Designing an antibody against a bacterial XRE-family transcriptional regulator

This site poses a problem of mixed chemistry: its helices and loops place arginines beside acidic and small polar residues, with little hydrophobic surface. A binder must accommodate both signs of charge and replace the hydrogen bonds to water that it displaces.

Target sequence: MKKQVEMCLGDQIRSERYRKNLSQLSLSQQCGLHRSYIGLIERGEKNITVINCMKVANALGISLSELIARVESSLISRDCLAEVS

Starting antibody Fv: VH: DVQLQESGPSLVKPSQTLSLTCSVTGDSITNFKLSWIRKFPGNRLEYMGFVDSNGILFYNPSLKSRISITRDTSKNQYYLDLNSVTTEDTATYYCANSRGAYWGQGTLVTVSA VL: DIVLTQSPATLSVTPGNSVSLSCRASQSIDKDLHWYQQKSHESPRLLIKYASRRLSGIPSRFSGSGSGTDFTLSINSVETEDFGMYFCQQDGSPPPTFGGGTKLEIK

Folding the sequences together gives this model.
């Protein structure tokens, strides 16, 4: 459960960043978080706080509730789990 | 297990639209993020775009709005349309899940008069 | 676009020996570098994700290292089934891009 959520959240953040054509550096600057934190989040290596998740969502121009809804809808995807050994 | 398979015409004339289908078995595509990738003669790979489980789209700017990726959840299929093709679009086309663990077998499409 | 430069273009090796394949990025991509193998008449096969994370089912003789701009795929004691093309791919900066490949062939 924890690993799935972190992986799926990272995936959704990366998808929206791609739609906005943003680098990880640009996103980090817009949300006031270090670029290495953005990298950790997107790779599923960090259990982000609610406040920091809100900062990321706001920088991407979406509400936290919309981001979380996307994560929840994707949690049953085998795609989120396929790459970890 | 998840399996992907590309299908469509092997020959397309210049200026026409290249249309391909990616059929998915073993999972519902409502839970899936799907990428299209092509391999040109000479082993150069190009990432074309994705559609994620929530319908978010990304297209490689190099394809300049010629590309369209869609899906039909009732048929469990994804579709690739590439408009106004030229001989430079001759390639083997693959669909793959975005994390790269599942790839179709690839389909060669030749663009020739 | 981020350019990935793979070297060497061709690497000839006798089975049992070890090799290293290089991928160099034109700008930092942190750890968002992935390695694929593609044999003749087959689809690409993902070996390593995020520079160093081997996928399930990939033999332990494959390993990856690096971050930033310089990345290495190492194959310890090459086996006959390892010959083919190897590509690196980045997805840290849009659009995702691939390297030109390294052909691993029997000496």
């Amino acid at each position: 459960m924890k690993k799935q959520v972190e992986m799926c959240l990272g995936d959704q953040i990366r998808s929206e960043r791609y739609r906005k054509n943003l680098s990880q550096l640009s996103l980090s600057q817009q949300c006031g978080l270090h670029r290495s934190y953005i990298g950790l989040i997107e790779r599923g290596e960090k259990n982000i706080t609610v406040i920091n998740c809100m900062k990321v969502a706001n920088a991407l121009g979406i509400s936290l509730s919309e981001l979380i809804a996307r994560v929840e809808s994707s949690l049953i995807s085998r795609d989120c789990l396929a790459e970890v050994s | 297990d998840v399996q992907l398979q590309e299908s469509g015409p092997s020959l397309v004339k210049p200026s026409q639209t290249l249309s391909l289908t990616c059929s998915v078995t073993g999972d519902s595509i409502t839970n899936f993020k799907l990428s299209w990738i092509r391999k040109f003669p000479g082993n150069r790979l190009e990432y074309m775009g994705f559609v994620d489980s929530n319908g978010i789209l990304f297209y490689n700017p190099s394809l300049k709005s010629r590309i369209s990726i869609t899906r039909d959840t009732s048929k469990n299929q994804y579709y690739l349309d590439l408009n106004s093709v030229t001989t430079e679009d001759t390639a083997t086309y693959y669909c793959a899940n975005s994390r790269g663990a599942y790839w179709g077998q690839g389909t060669l499409v030749t663009v020739s008069a | 676009d981020i350019v990935l430069t793979q070297s060497p273009a061709t690497l000839s090796v006798t089975p049992g020996n070890s090799v290293s394949l290089s991928c160099r990025a034109s700008q930092s991509i942190d750890k968002d570098l992935h390695w694929y193998q593609q044999k003749s008449h087959e689809s690409p096969r993902l070996l390593i994700k995020y520079a160093s994370r081997r996928l399930s089912g990939i033999p332990s003789r494959f390993s990856g290292s690096g971050s930033g701009t310089d990345f290495t795929l190492s194959i310890n004691s090459v086996e006959t089934e390892d010959f083919g093309m190897y590509f690196c791919q980045q997805d840290g900066s849009p659009p995702p891009t691939f390297g030109g490949g390294t052909k691993l062939e029997i000496k």

All structures and binding effects here are computed, not measured. Numbering is sequential along each chain. Antibody residues are marked heavy-chain or light-chain; unmarked residues belong to the target. Each candidate is built on and compared with the current lead, initially the starting antibody.

Candidate 1. Q: What follows from alanine in place of heavy-chain Leu57, serine in place of light-chain Arg54 and alanine in place of light-chain Gly92? The originals respectively graze the target's Arg19 and make backbone hydrogen bonds to Ser85 and Arg17. A: Predicted binding is essentially unchanged, so the lead stays. The Ser85 bond goes, while the Arg17 bond, needing no side chain, survives.

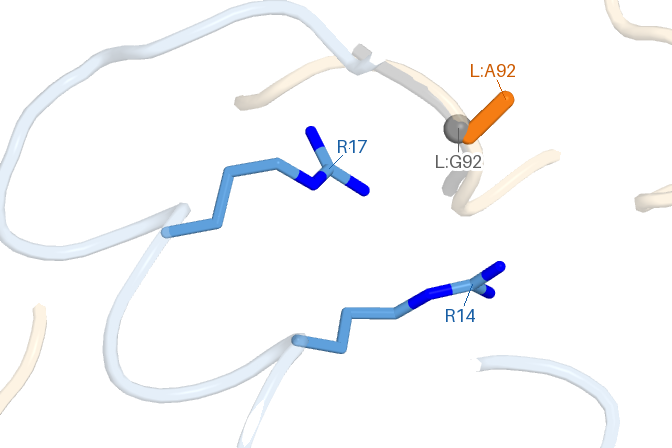
Alanine in place of light-chain Gly92 near Arg14 and Arg17, with old side chains gray, new ones orange and target residues blue. Here and below, any dashes link polar atoms that lie close in one sampled model; only those that persist from model to model count as bonds in the text.

Candidate 2. Q: What about leucine in place of light-chain Lys31, which rests against Arg43, and serine in place of light-chain Gly92, backbone-bonded to Arg17? A: Predicted binding is improved, making this the current lead. Both contacts persist, and the serine adds hydrogen bonds to Gln24 and Arg35. Those bonds may help, as may removing a positive charge beside Arg43.

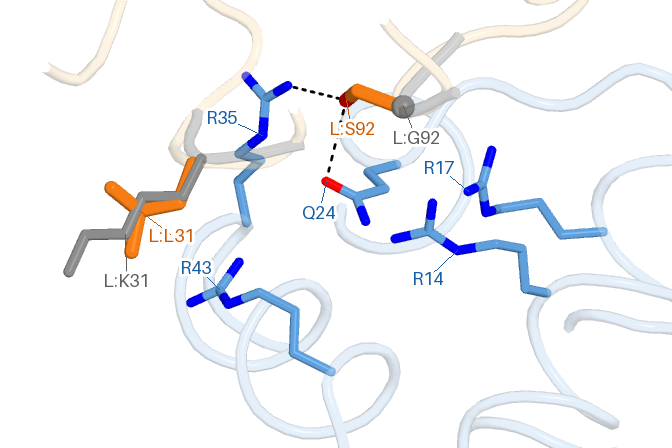
Light-chain Ser92 and Leu31 near Arg17, Gln24, Arg35 and Arg43.

Candidate 3. Q: How do valine in place of heavy-chain Ile29, isoleucine in place of heavy-chain Phe32 and glutamate in place of light-chain Asp32 fare? The first original has no stable contact, the second lies against Arg78, and the third bonds with Arg14, Arg43 and Gln24. A: The trio is computed to be favorable and becomes the current lead. The new isoleucine meets Asp79. The glutamate keeps both salt bridges and lies along Gln24 and Arg43, so its extra length may fit better, though no mutation is isolated.

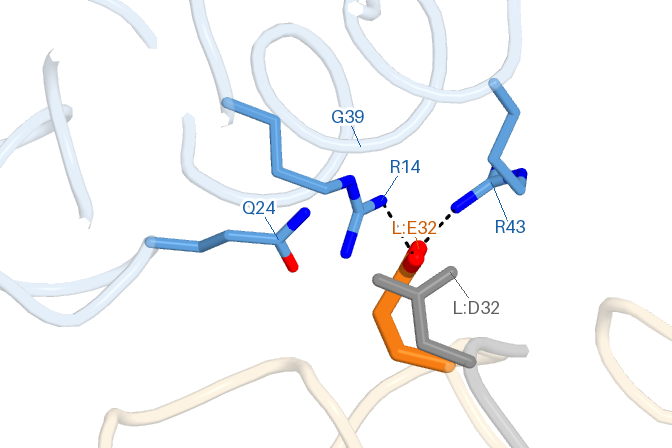
Glutamate in place of light-chain Asp32 near Arg14, Gln24 and Arg43.

Candidate 4. Q: Heavy-chain Lys33 and Arg99 both pair with Asp11 and touch Asp79; the former also bonds to Ser15, and the latter touches Cys80. What happens with serine in place of Lys33 and lysine in place of Arg99? A: Predicted binding holds level, and neither is kept. The serine retains a backbone bond to Asp79 and the new lysine pairs with Asp11, suggesting that one positive partner suffices.

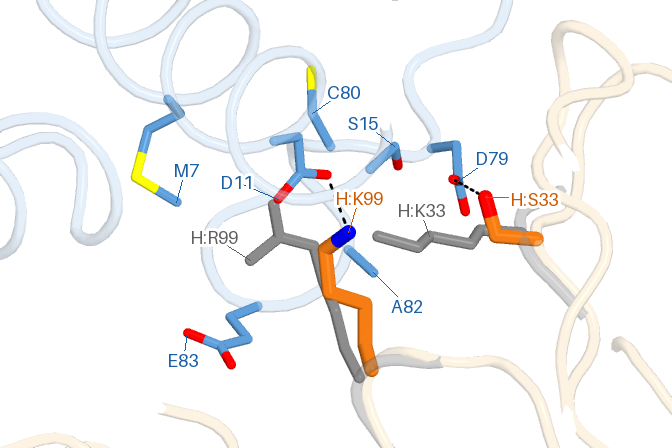
Heavy-chain Lys99 and Ser33 near Asp11, Ser15, Asp79 and Cys80.

Candidate 5. Q: What comes of light-chain leucine in place of Lys49, glycine in place of Leu55, histidine in place of Asp91 and leucine in place of Ser92? The first two originals scarcely reach the target, the aspartate pairs with Arg14, and the serine hydrogen-bonds to Gln24. A: Predicted binding is reduced; the lead stays. Light-chain Leu49 reaches Val84, but the Arg14 salt bridge becomes a hydrogen bond and the Gln24 bonds become simple packing. Those polar losses plausibly outweigh the gain.

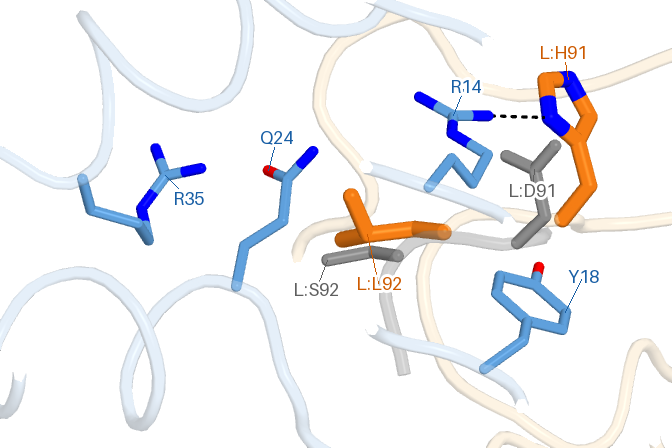
Light-chain Leu92 and His91 near Arg14, Tyr18 and Gln24.

Candidate 6. Q: What about heavy-chain arginine in place of Ser53, phenylalanine in place of Ile56 and aspartate in place of Arg99, plus tyrosine in place of light-chain Pro94? The originals respectively skim Ser74 and Ser77, cover Ser15 and Arg19, pair with Asp11, and nestle against Tyr18, Asn21 and Leu22. A: The set is computed to be strongly unfavorable and is dropped. No reliable complex emerges, so charge repulsion at Asp11 and crowding by three larger side chains remain conjectures.

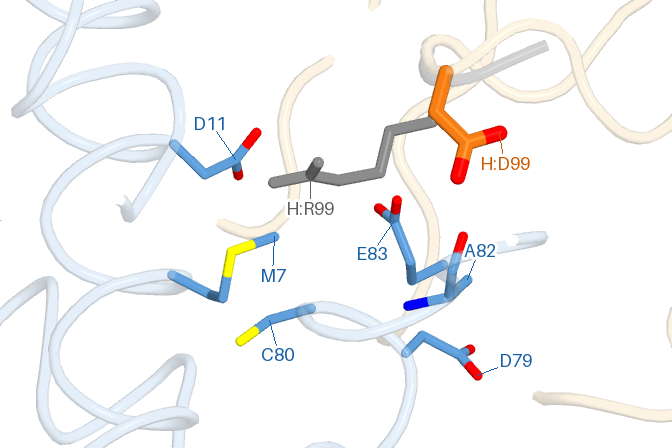
Aspartate in place of heavy-chain Arg99, with Asp11, Asp79 and Glu83.

Candidate 7. Q: How does the interface take alanine in place of heavy-chain Ser53, lysine in place of light-chain Ser92 and glutamate in place of light-chain Ser93? These serines respectively skim Ser74 and Ser77, bond to Gln24 and touch Ser23. A: Predicted binding is reduced, and all are discarded. The glutamate pairs with Arg17, but the lysine gives up the serine's Gln24 bonds and brings positive charge near Arg35, a likely cost.

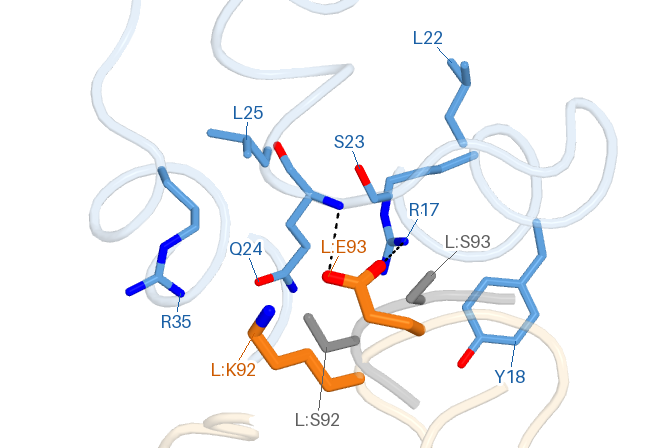
Light-chain Lys92 and Glu93 near Arg17, Ser23, Gln24 and Arg35.

Candidate 8. Q: What follows from valine in place of heavy-chain Ile56, which covers Ser15 and Arg19, and valine in place of light-chain Ile29, which grazes Arg35? A: The pair is computed to be roughly neutral, so the lead stands. Heavy-chain Val56 covers the same residues, suggesting that the missing carbon matters little.

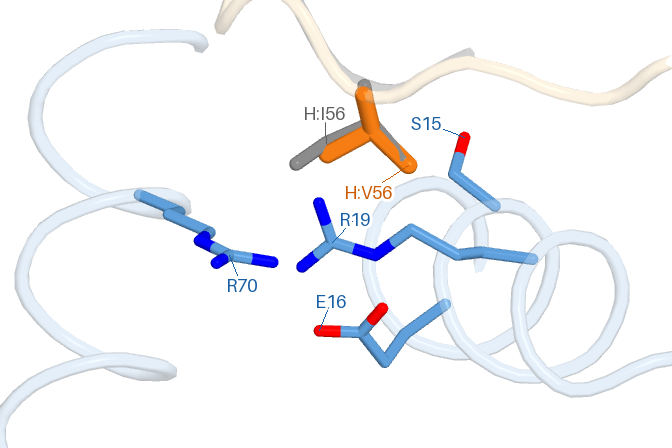
Valine in place of heavy-chain Ile56 near Ser15 and Arg19.

Candidate 9. Q: What about heavy-chain tyrosine in place of Asp27, serine in place of Lys33 and valine in place of Ala101, plus valine in place of light-chain Ile29? The aspartate pairs with Arg78, the lysine bonds to Asp11, Ser15 and Asp79, the alanine lacks stable contacts, and the isoleucine grazes Arg35. A: Predicted binding is improved, and all four enter the current lead. Heavy-chain Val101 now leans on Glu83, but the tyrosine finds no lasting partner. Both replaced salt bridges vanish, as does that between light-chain Glu32 and Arg14. The contacts do not readily explain the gain.

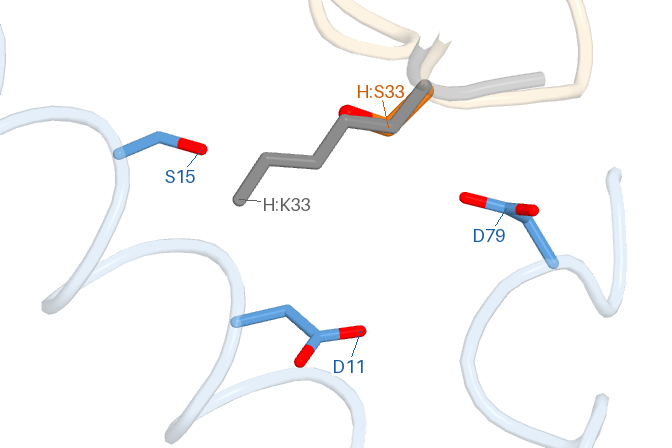
Serine in place of heavy-chain Lys33 near Asp11, Ser15 and Asp79.

Candidate 10. Q: How do heavy-chain tyrosine in place of Ile32 and valine in place of Phe58 fare alongside glutamine in place of both light-chain Val29 and Leu31? The originals touch Asp79, Tyr18, Arg35 (faintly) and Arg43, respectively. A: The combination is computed to be unfavorable and is set aside. The glutamines preserve their contacts, but the tyrosine only brushes Asp79, and the new valine meets Tyr18 and Arg19 without an aromatic face. Looser packing may be responsible.

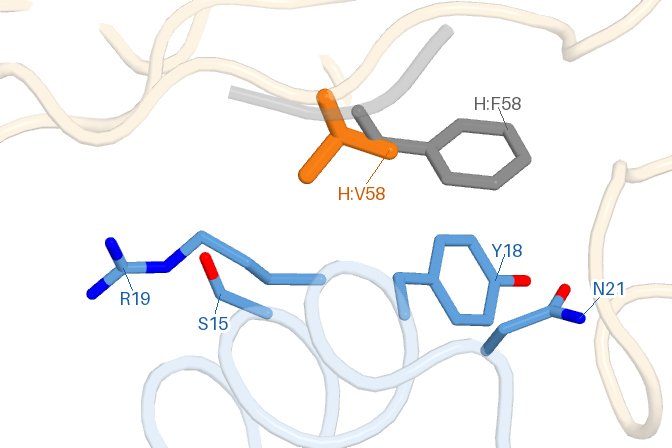
Valine in place of heavy-chain Phe58 near Tyr18 and Arg19.

Candidate 11. Q: What comes of serine in place of heavy-chain Tyr27, which lacks stable contacts, with tryptophan in place of both heavy-chain Phe58, against Tyr18, and light-chain Glu32, paired with Arg43? A: Predicted binding is reduced; the lead remains. The heavy-chain tryptophan bonds to Tyr18 and Asn21, and the light-chain one spreads onto Gly39 and Glu42. However, Arg43 loses its salt bridges from light-chain positions 30 and 32, probably a greater cost.

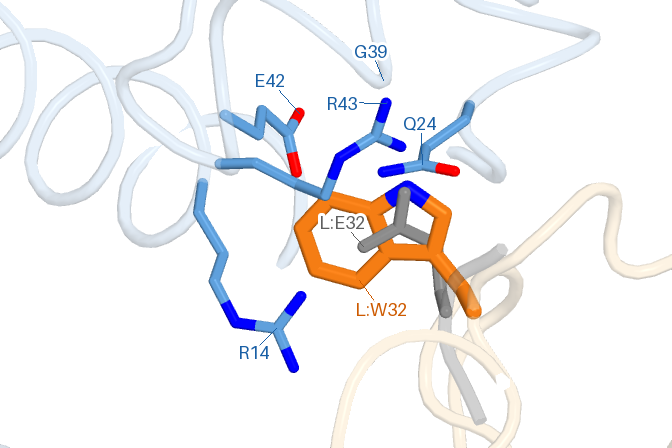
Tryptophan in place of light-chain Glu32 near Gly39, Glu42 and Arg43.

Candidate 12. Q: What about tyrosine in place of heavy-chain Phe58, against Tyr18, and leucine in place of light-chain Ser56, which lacks stable contacts? A: Predicted binding is about the same, and neither is adopted. The tyrosine's similar ring seems to serve equally well against Tyr18, while the leucine merely skims Ser85.

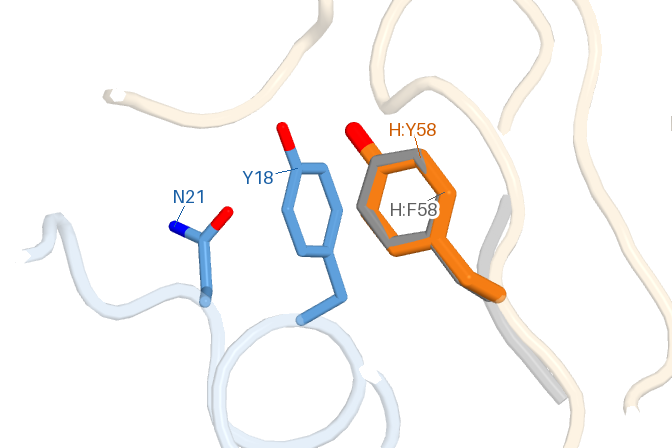
Tyrosine in place of heavy-chain Phe58 near Tyr18 and Asn21.

Candidate 13. Q: What follows from heavy-chain histidine in place of Ile56 and isoleucine in place of Arg99, with light-chain tryptophan in place of Glu32 and histidine in place of Lys49? The original isoleucine covers Ser15, Arg19 and Arg70; the arginine pairs with Asp11 and Glu83, the glutamate with Arg43, and the lysine with Glu83. A: Predicted binding is sharply reduced, and the lead stays. No dependable arrangement is found; removing three charged partners together is a plausible cause.

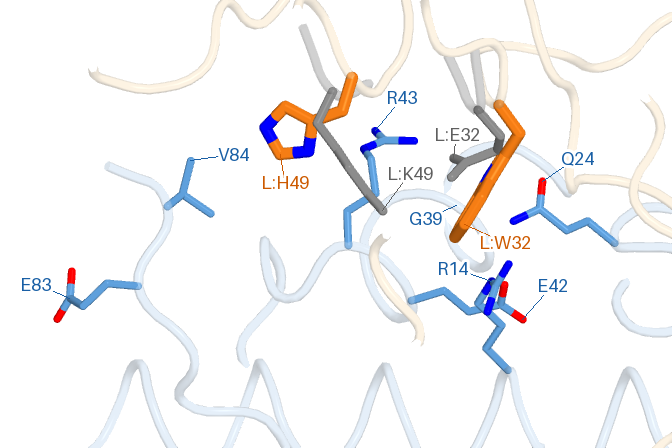
Light-chain Trp32 and His49, with Gln24, Arg43 and Glu83.

Candidate 14. Q: How do lysine in place of heavy-chain Ile32, against Asp79, and leucine in place of heavy-chain Asp52, hydrogen-bonded to Ser15, fare? A: The pair is computed to be strongly unfavorable and is dropped. The lysine bonds to Ser77's backbone, but the leucine cannot hydrogen-bond to Ser15, and heavy-chain Asn54 loses its bonds to Gln12 and Arg70. Leucine's bulk may disturb this loop.

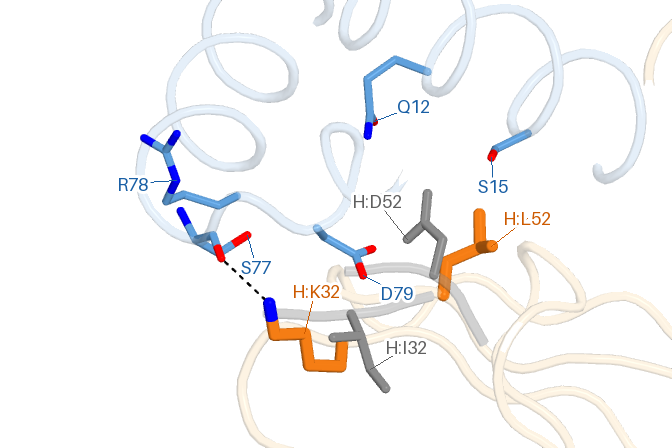
Heavy-chain Lys32 and Leu52 near Ser15, Ser77 and Asp79.

Candidate 15. Q: What about glutamine in place of heavy-chain Asp52, bonded to Ser15, and serine in place of light-chain Pro94, against Tyr18, Asn21 and Leu22? A: Predicted binding is greatly reduced, so neither is kept. The glutamine bonds to Gln12 and Ser15, yet heavy-chain Asn54 loses the same two bonds. The serine bonds to Tyr18's backbone but leaves Leu22. Crowding at heavy-chain 52, losing the rigid proline, or both could be responsible.

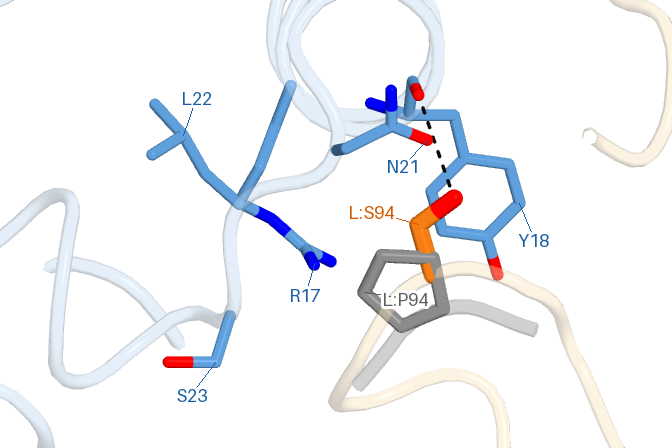
Serine in place of light-chain Pro94 near Tyr18, Asn21 and Leu22.

Candidate 16. Q: What comes of glycine in place of light-chain Asp30, paired with Arg43, and alanine in place of light-chain Ser93, against Ser23? A: Predicted binding is effectively unchanged; the lead stands. The alanine still touches Ser23. The lost salt bridge seems dispensable, perhaps because light-chain Glu32 still serves Arg43.

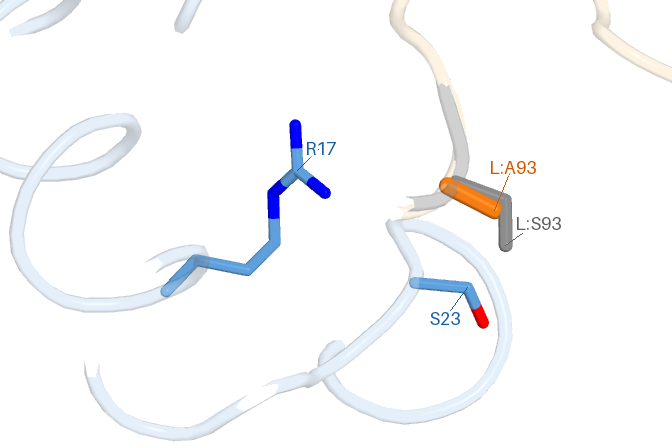
Alanine in place of light-chain Ser93 near Arg17 and Ser23.

Candidate 17. Q: What about heavy-chain serine in place of Asp52 and glycine in place of Ser53, plus aspartate in place of light-chain Pro96? The originals respectively bond to Ser15, skim Gln12, Ser74 and Ser77, and touch Tyr18. A: The set is computed to be roughly neutral and is not adopted. The Ser15 bond and two from heavy-chain Asn54 disappear, while the new aspartate bonds to Tyr18 and light-chain Glu32 regains Arg14. Size may matter more than charge at heavy-chain 52, although these gains could mask a cost.

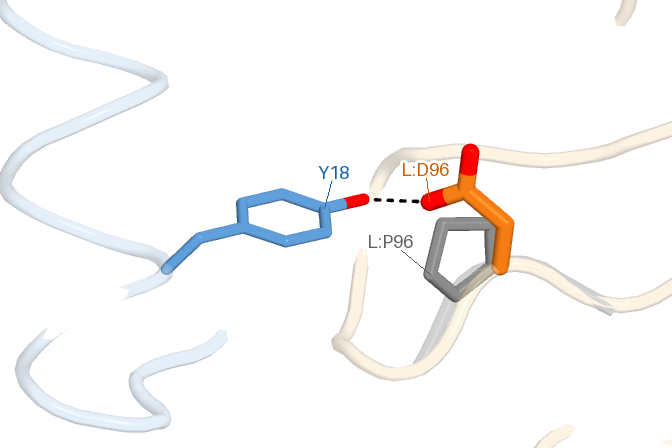
Aspartate in place of light-chain Pro96 near Tyr18.

The best design is candidate 9, which also carries the mutations of candidates 2 and 3. Its predicted binding is greatly improved over the start, with a confidently modelled interface.

Final sequence: VH: DVQLQESGPSLVKPSQTLSLTCSVTGYSVTNISLSWIRKFPGNRLEYMGFVDSNGILFYNPSLKSRISITRDTSKNQYYLDLNSVTTEDTATYYCANSRGVYWGQGTLVTVSA VL: DIVLTQSPATLSVTPGNSVSLSCRASQSVDLELHWYQQKSHESPRLLIKYASRRLSGIPSRFSGSGSGTDFTLSINSVETEDFGMYFCQQDSSPPPTFGGGTKLEIK

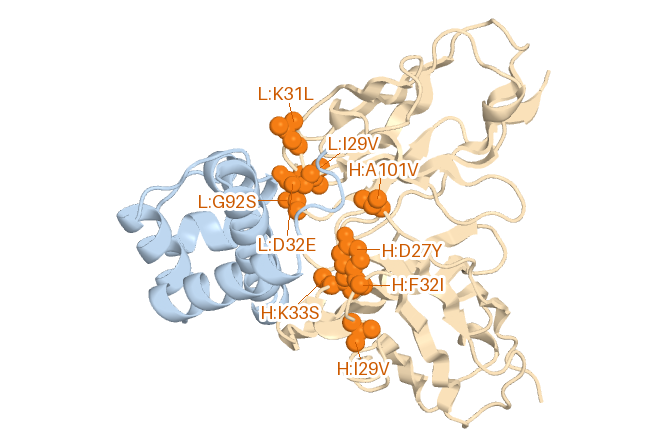
The final complex, with the target pale blue, the antibody pale orange and side chains differing from the start as orange spheres.

What does this target want? The predictions favor charged partners at two patches: light-chain Glu32, beside uncharged Leu31, for the target's Arg43, and arginine or lysine at heavy-chain 99 for Asp11, with that arginine and light-chain Lys49 also meeting Glu83. Around Tyr18, they favor phenylalanine or tyrosine at heavy-chain 58 and proline at light-chain 94. Ser15 suits a small polar residue at heavy-chain 52 and isoleucine or valine at heavy-chain 56. Gln24 suits serine at light-chain 92, while heavy-chain Ile32 and Val101 supply packing against Asp79 and Glu83.

The predictions disfavor combinations that enlarge heavy-chain 52 or 56, remove the positive charge at heavy-chain 99, or put tryptophan at light-chain 32, histidine at light-chain 91, or leucine or lysine at light-chain 92. Every candidate changes several residues, so these preferences remain inferences.